# Mutating a minibinder against an SH3b domain-containing protein

The target was an SH3b domain-containing protein from Streptomycetaceae, possibly one domain of a longer chain. The site, made mostly of strands and loops, faced a helical minibinder of 80 residues.

Target sequence: MTDSITTRDTRDDGTQDTTATEAAVLALAAVSYPVVAQVNVRSGPGTSYAKVGTLAAGSMVTIGCQTPGQTVVGPLGTSNVWDRIGSGRYVSDTYVRTGSDGYVAPRC

Starting binder: QSFYEKLMERYRRLGKDAEKVAAQAVEEIKKDPEDFDDFREGLKKHPEKSRGFARALLRRMTNRRQRRELRKLMRRVLGQ

Predicted structure:
């Protein structure tokens, strides 16, 4: 029985915990990336799929998986990679600053 | 209706005035750059419908990356 999972009292543990502990917690969270210009959110990996939303420049997205789709000529280059950022929500990778031209998440 | 389809319908309705329609298309693409990608898909599917218009669009576009990609596509599908 392990009720006492440990009662660690971080609110008081005080110290620079926020910096180090928050970094560790953030490292366990999904990585997010900024969108560099306004971009349409599509229901699939191409501009022929229904537009289901729009993201402003600076929006942060989490990429669940990536898949090849329609080639887009965007602000960060030309690529056929699309980022799935939610159920039925895709954006062209050419708008998402991942720091890499390759895949940074699993293939869909 | 795709951007390409609406644009070609406008092109036909205006008597195939490529320069007038290209000027309008450039402004629409500036507002929504993915319209350029939709146009490219249509050009791949129906190259002969777009030949004169694509040239007019290329002359008016100012986005260097889009111009380069359009020129490449025109060379591949129109022999330009």

Every structure and outcome here was computed, and none was confirmed by experiment. Each step mutated the parent sequence, meaning the best binder up to that point.

## Step 1: E34→Q

Taken alone, the E34→Q variant was predicted to bind more tightly than the starting binder. In binder helix 3, E34 had hydrogen-bonded to target N40, packed against target N40 and T47, and formed a salt bridge with target R42. Glutamine, similar in shape but neutral, exchanged the salt bridge for a hydrogen bond and kept the rest. The charge was apparently dispensable, though these contacts did not explain the gain. The variant became the parent sequence.

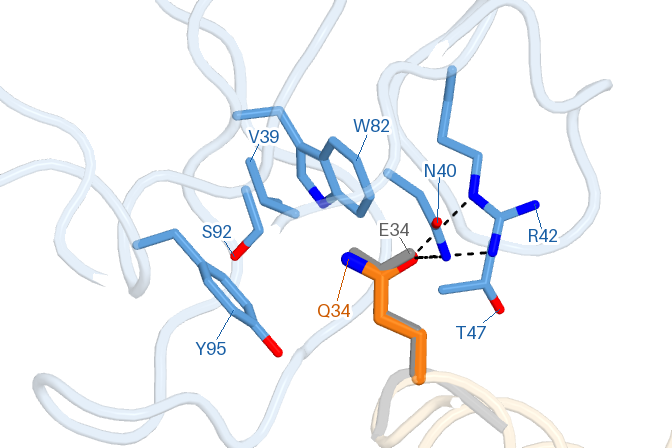
E34→Q near target N40, R42 and T47, with the old side chain gray, the new one orange and target residues blue. In every panel, a dashed line is a polar contact in that particular model; some don't hold up in repeat predictions, and the text doesn't count them.

## Step 2: Q34→E/E41→A/K44→E/Q66→M

Here is what these mutations did to the binder: they raised its predicted affinity. E34 restored the salt bridge with target R42. Binder position 41 only brushed target Q70 before and after, position 66 likewise brushed target V73, and position 44 made no lasting contact. Since glutamate alone had fared worse than glutamine, the gain probably came from somewhere among the other three changes. All four were carried forward.

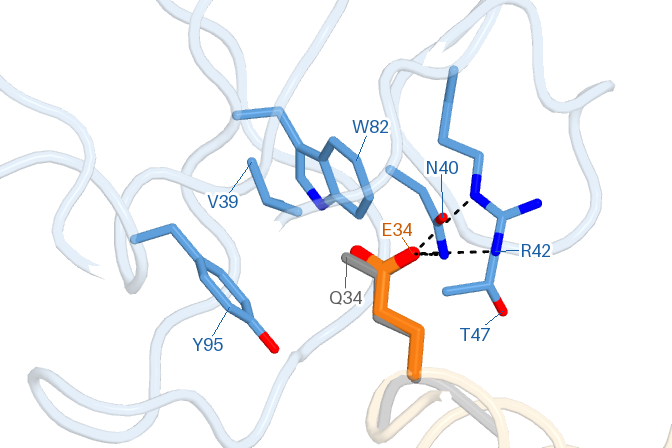
Q34→E near target N40, R42 and T47.

## Step 3: D37→H/M66→I/M74→I

Owing to these mutations, the modelled complex weakened sharply, and the binder could not be placed reliably. Its D37, in helix 3, had made a backbone hydrogen bond to target Q70, packed against target V72 and hydrogen-bonded to the backbone of target V73. A histidine ring may have crowded this close approach, although the isoleucines in helix 5, where contact had been faint or absent, could also have contributed. The parent sequence stayed.

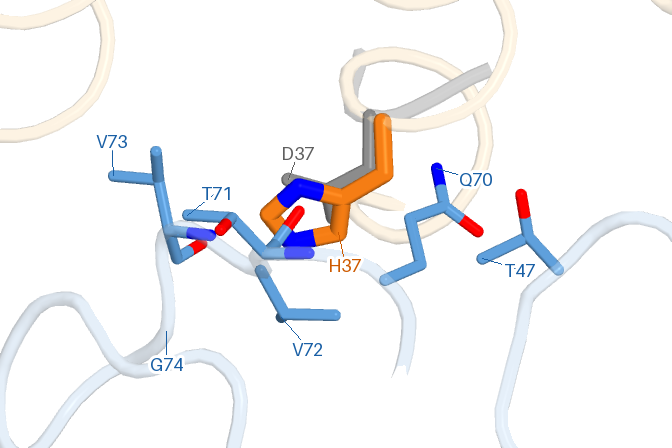
D37→H laid onto the parent's pose, near target Q70, V72 and V73.

## Step 4: P33→E/E34→R/F36→L

Taken as a whole, this variant was expected to bind far less tightly than the parent sequence, and it had no dependable pose. In the binder, P33 had grazed target Y95, E34 had paired with target R42, and F36 had rested on target V73. Arginine at 34 might have repelled R42, while leucine at 36 offered less packing surface. The effects could not be separated, and none of the mutations was kept.

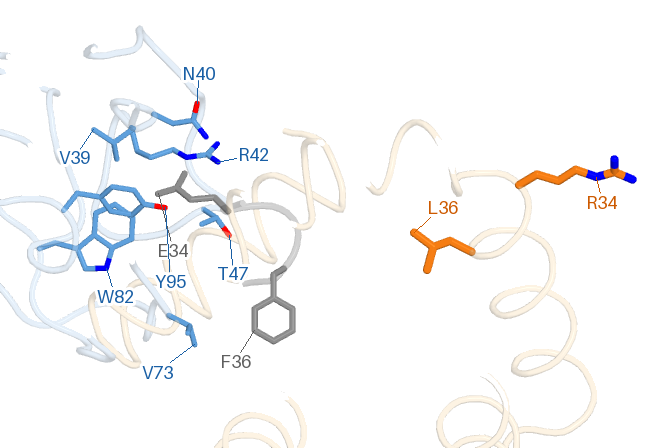
E34→R and F36→L laid onto the parent's pose, near target N40, R42, T47 and V73.

## Step 5: R12→E/E34→Q/F53→L

The effect of this set was a rise in predicted affinity. Binder Q34 again replaced the salt bridge with a hydrogen bond to target R42. It kept the hydrogen bond to target N40 and the packing on target T47, but no longer packed against N40. Binder positions 12 and 53, in helices 1 and 4, made no sustained target contact either way. The result agreed with step 1, though Q34 could not take sole credit here. This became the parent sequence.

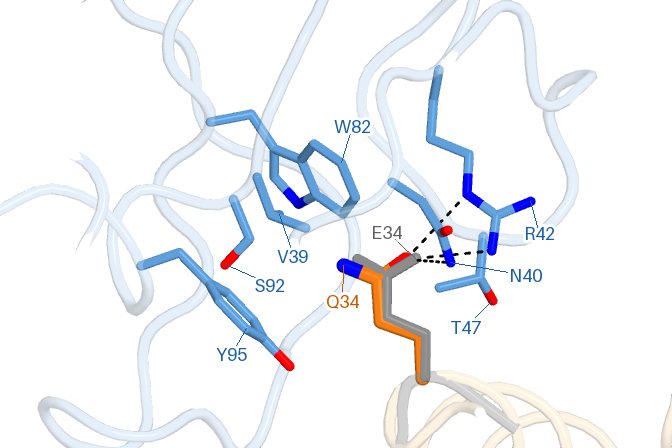
E34→Q near target N40, R42 and T47.

## Step 6: P33→D/Q34→G/D37→M

With these mutations, the modelled complex became much weaker and lost its defined arrangement. Glycine removed the binder side chain that had reached target N40, R42 and T47, and methionine lacked aspartate's ability to accept a strong hydrogen bond from the target backbone. Either loss was a plausible cause, as was disturbing helix 3 at P33. The variant was dropped.

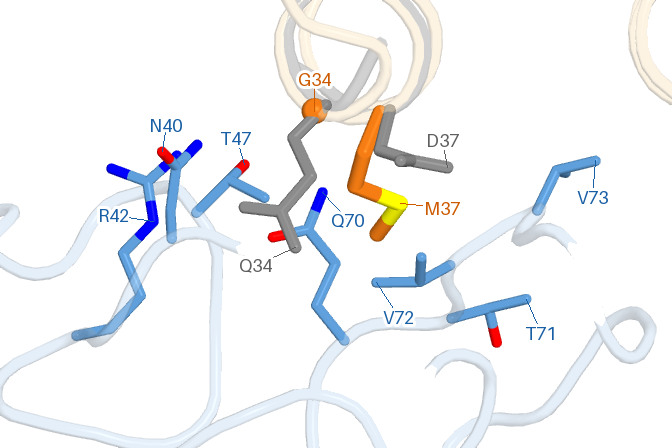
Q34→G and D37→M laid onto the parent's pose, near target N40, R42, V72 and V73.

## Step 7: P33→E/Q34→K/M66→Q

This variant was predicted to bind far more weakly than the parent sequence, with no trustworthy placement. Binder Q34 had hydrogen-bonded to target R42, and lysine, like arginine earlier, would bring a positive charge beside it. However, both of those variants also lost P33, which may help start helix 3, so repulsion remained only one explanation. Binder M66 had merely skimmed target V73. Nothing was carried forward.

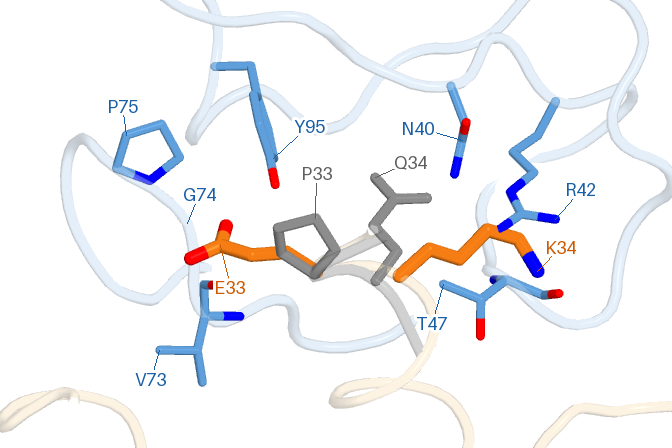
Q34→K and P33→E laid onto the parent's pose, near target N40, R42 and Y95.

## Step 8: D32→Y/D37→Q/M66→L/E69→Q

Together, these mutations greatly lowered predicted affinity and left the pose unresolved. D32, in a binder loop, had hydrogen-bonded to target N40, and E69, in binder helix 5, had packed against target V73 and T78. Bulky tyrosine may have broken the former contact, and glutamine at 37 may have been too long to bond with the target's V73 backbone. The parent sequence was retained.

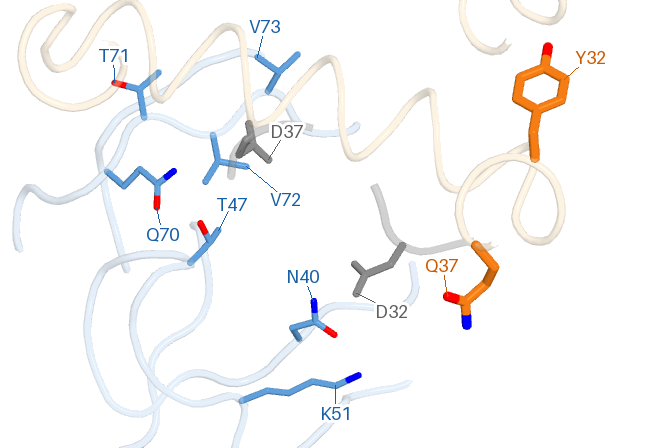
D37→Q and D32→Y laid onto the parent's pose, near target N40, Q70, V72 and V73.

## Step 9: D38→Y/R40→F/A41→P

Owing to this combination, the predicted complex weakened greatly, and no clear pose emerged. All three binder positions had only light contacts: D38 with target T47 and Q70, R40 with target T71 and V73, and A41 with target Q70. Losing these hardly explained the result. Proline, which cannot donate a backbone hydrogen bond, may instead have distorted helix 3. The mutations were discarded.

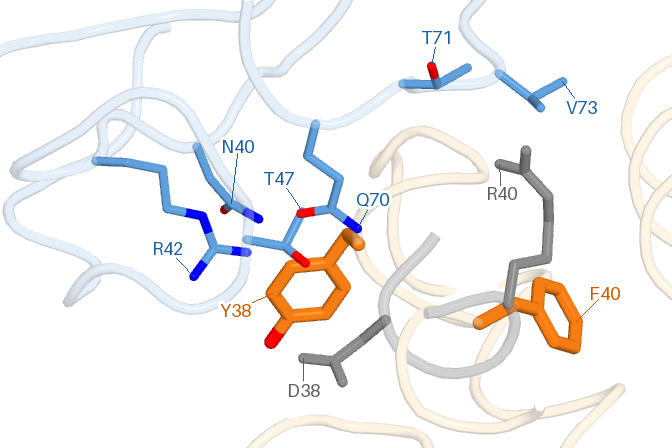
D38→Y and R40→F laid onto the parent's pose, near target T47, Q70, T71 and V73.

## Step 10: D32→R/D37→Y/M66→V/E69→S

Taken together, these changes gave a variant expected to bind much less tightly, in an uncertain orientation. Large side chains replaced the binder aspartates that had bonded to target N40 and V73, while serine shortened the side chain lying against target V73 and T78. Crowding and lost packing were both possible causes. The parent sequence remained.

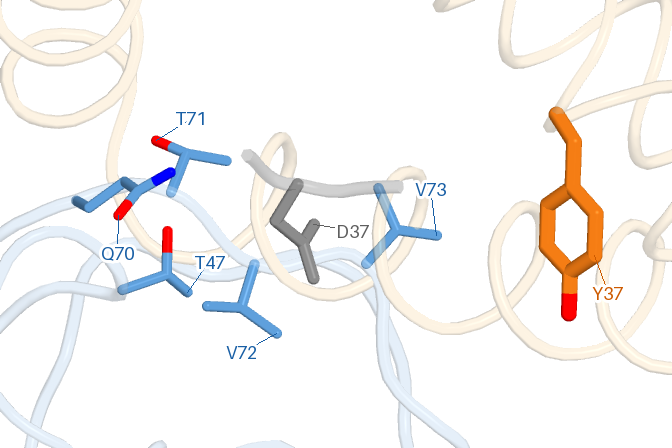
D37→Y laid onto the parent's pose, near target Q70, V72 and V73.

## Step 11: D32→E/R65→P/M66→F/E69→Q

Here the result was a steep fall in predicted affinity, without a credible pose. Binder R65 had packed against target V73 and G77 and hydrogen-bonded to the backbone of target G74. Proline could not offer that reach and might have bent helix 5, though the accompanying mutations prevented assigning it the blame. The set was not kept.

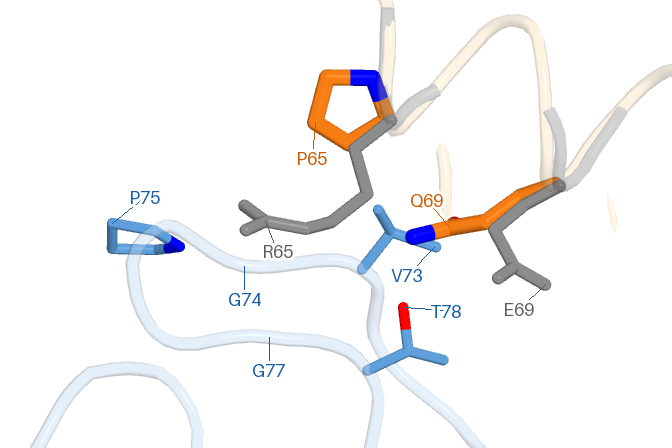
R65→P and E69→Q laid onto the parent's pose, near target V73, G74, G77 and T78.

## Step 12: F3→Y/Q34→E/D37→S/L53→V

With this set, the modelled complex weakened, although it kept its pose. Binder S37 reproduced aspartate's contacts with target Q70, V72 and V73, suggesting that a small polar side chain fitted there. Binder E34 regained its salt bridge with target R42, and binder R40 settled against target V73. Positions 3 and 53 had no persistent target contact. The contacts did not explain the decline, though it matched the earlier preference for Q34. The parent sequence stood.

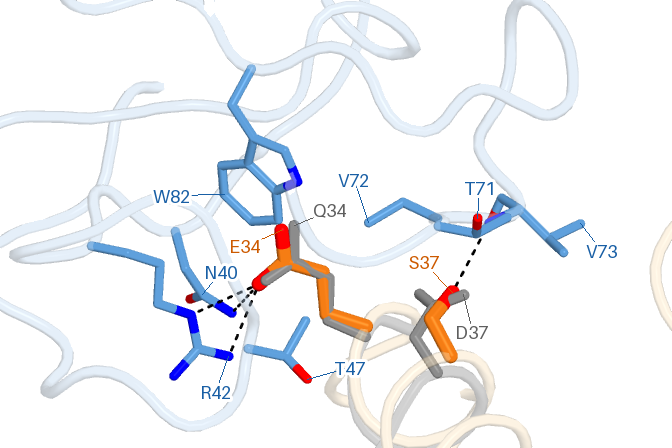
Q34→E and D37→S near target N40, R42, V72 and V73.

## Step 13: F36→L

Taken alone, the F36→L variant was predicted to bind far less tightly than the parent sequence, and it could not be positioned with confidence. Binder F36 had packed against target V73. Leucine is also hydrophobic, so the ring's size or flat shape probably mattered, either against V73 or in supporting the binder's helices. This mutation could by itself have accounted for step 4. F36 stayed.

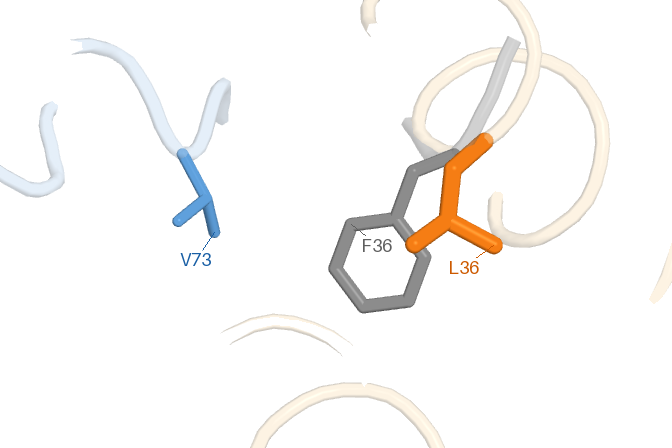
F36→L beside target V73.

## Step 14: R40→F

Here is what R40→F did: it lowered predicted affinity. Binder R40 had lightly touched target T71 and V73, whereas phenylalanine made no lasting contact. A flexible, charged side chain seemingly suited this edge better than a ring. The loss was smaller than in step 9, suggesting that the other mutations there had added harm. R40 was kept.

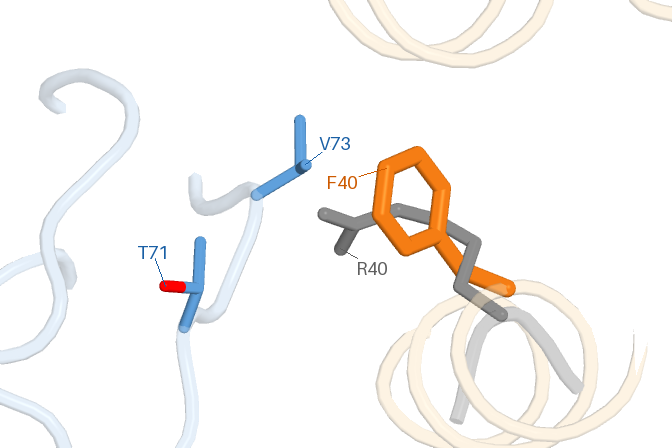
R40→F near target T71 and V73.

## Step 15: F36→Q/D38→Q/R40→A/R65→Y

Owing to these mutations, the computed complex weakened markedly and had no settled pose. Binder F36, R40 and R65 had all touched target V73, and R65 had also bonded to the target's G74 backbone. Given step 13, losing the F36 ring may have been enough, so little could be concluded about the other changes. The variant was set aside.

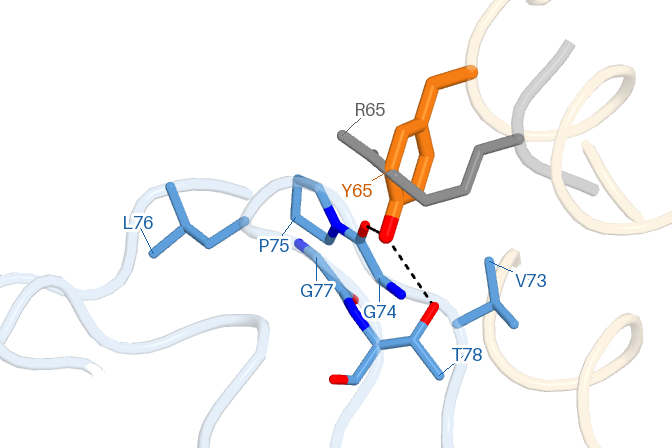
R65→Y near target V73, G74, P75 and G77.

## Step 16: F36→A/D37→Y/R65→Q

This variant was expected to bind much more weakly than the parent sequence, and its placement was unreliable. Alanine removed the binder's ring from target V73, tyrosine added bulk where D37 had approached the target backbone, and glutamine shortened the reach toward target G74. Any of these could have undermined the interface. None was adopted.

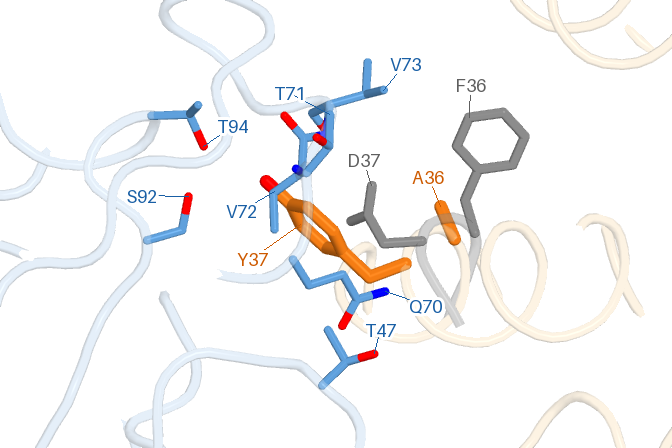
D37→Y and F36→A laid onto the parent's pose, near target Q70, V72 and V73.

## Step 17: D32→N/Q34→T/D37→L/E69→Y

These mutations cut predicted affinity sharply and moved the binder to a different pose. Binder N32 lost the hydrogen bond to target N40, and T34 only grazed target L28. Binder L37 packed against target L28, A29 and P106, and Y69 against target L26 and A29. The more hydrophobic side chains may have favored this other patch, but the new packing apparently did not make up for the original contacts. The parent sequence was unchanged.

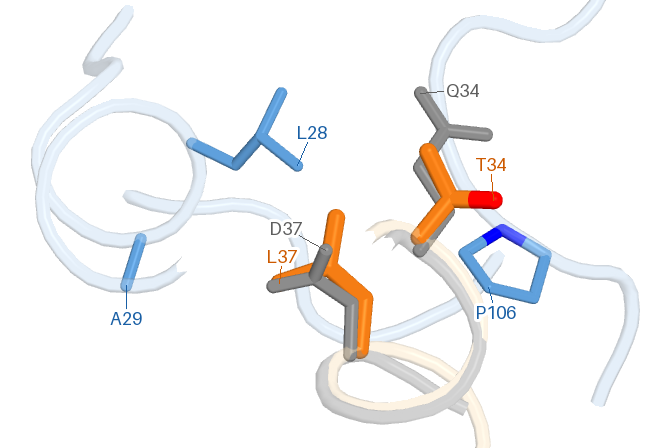
D37→L and Q34→T near target L28, A29 and P106, with the old binder laid onto the new pose.

## The resulting binder

The best design came from step 5 and differed from the start by R12→E/E34→Q/E41→A/K44→E/F53→L/Q66→M. It was predicted to bind far better than the starting binder, with a confidently modelled interface.

Final sequence: QSFYEKLMERYERLGKDAEKVAAQAVEEIKKDPQDFDDFRAGLEKHPEKSRGLARALLRRMTNRRMRRELRKLMRRVLGQ

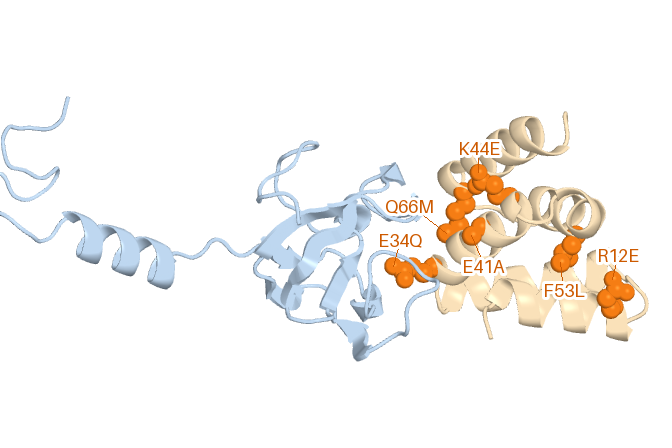
The final complex, with the target pale blue, the binder pale orange and side chains that differ from the start as orange spheres.

## What the predictions favored at this site

The interface centered on target V73, which met binder F36, D37, R65 and E69. The predictions favored phenylalanine at 36, where even leucine was very costly, and a small polar residue at 37, preferably aspartate. The best design also kept the long side chains of R65, reaching the target's G74 backbone, and E69, lying against target T78, though neither was tested alone.

At target N40, R42 and T47, the predictions favored neutral, hydrogen-bonding glutamine at binder position 34, with glutamate tolerated and D32 nearby bonding to N40. At binder position 40, they preferred arginine to phenylalanine.

Judging from combined mutations only, the binder changes to avoid were positive charge or short side chains at 34, larger residues at 32 or 37, replacement of P33, and new prolines within helices 3 and 5.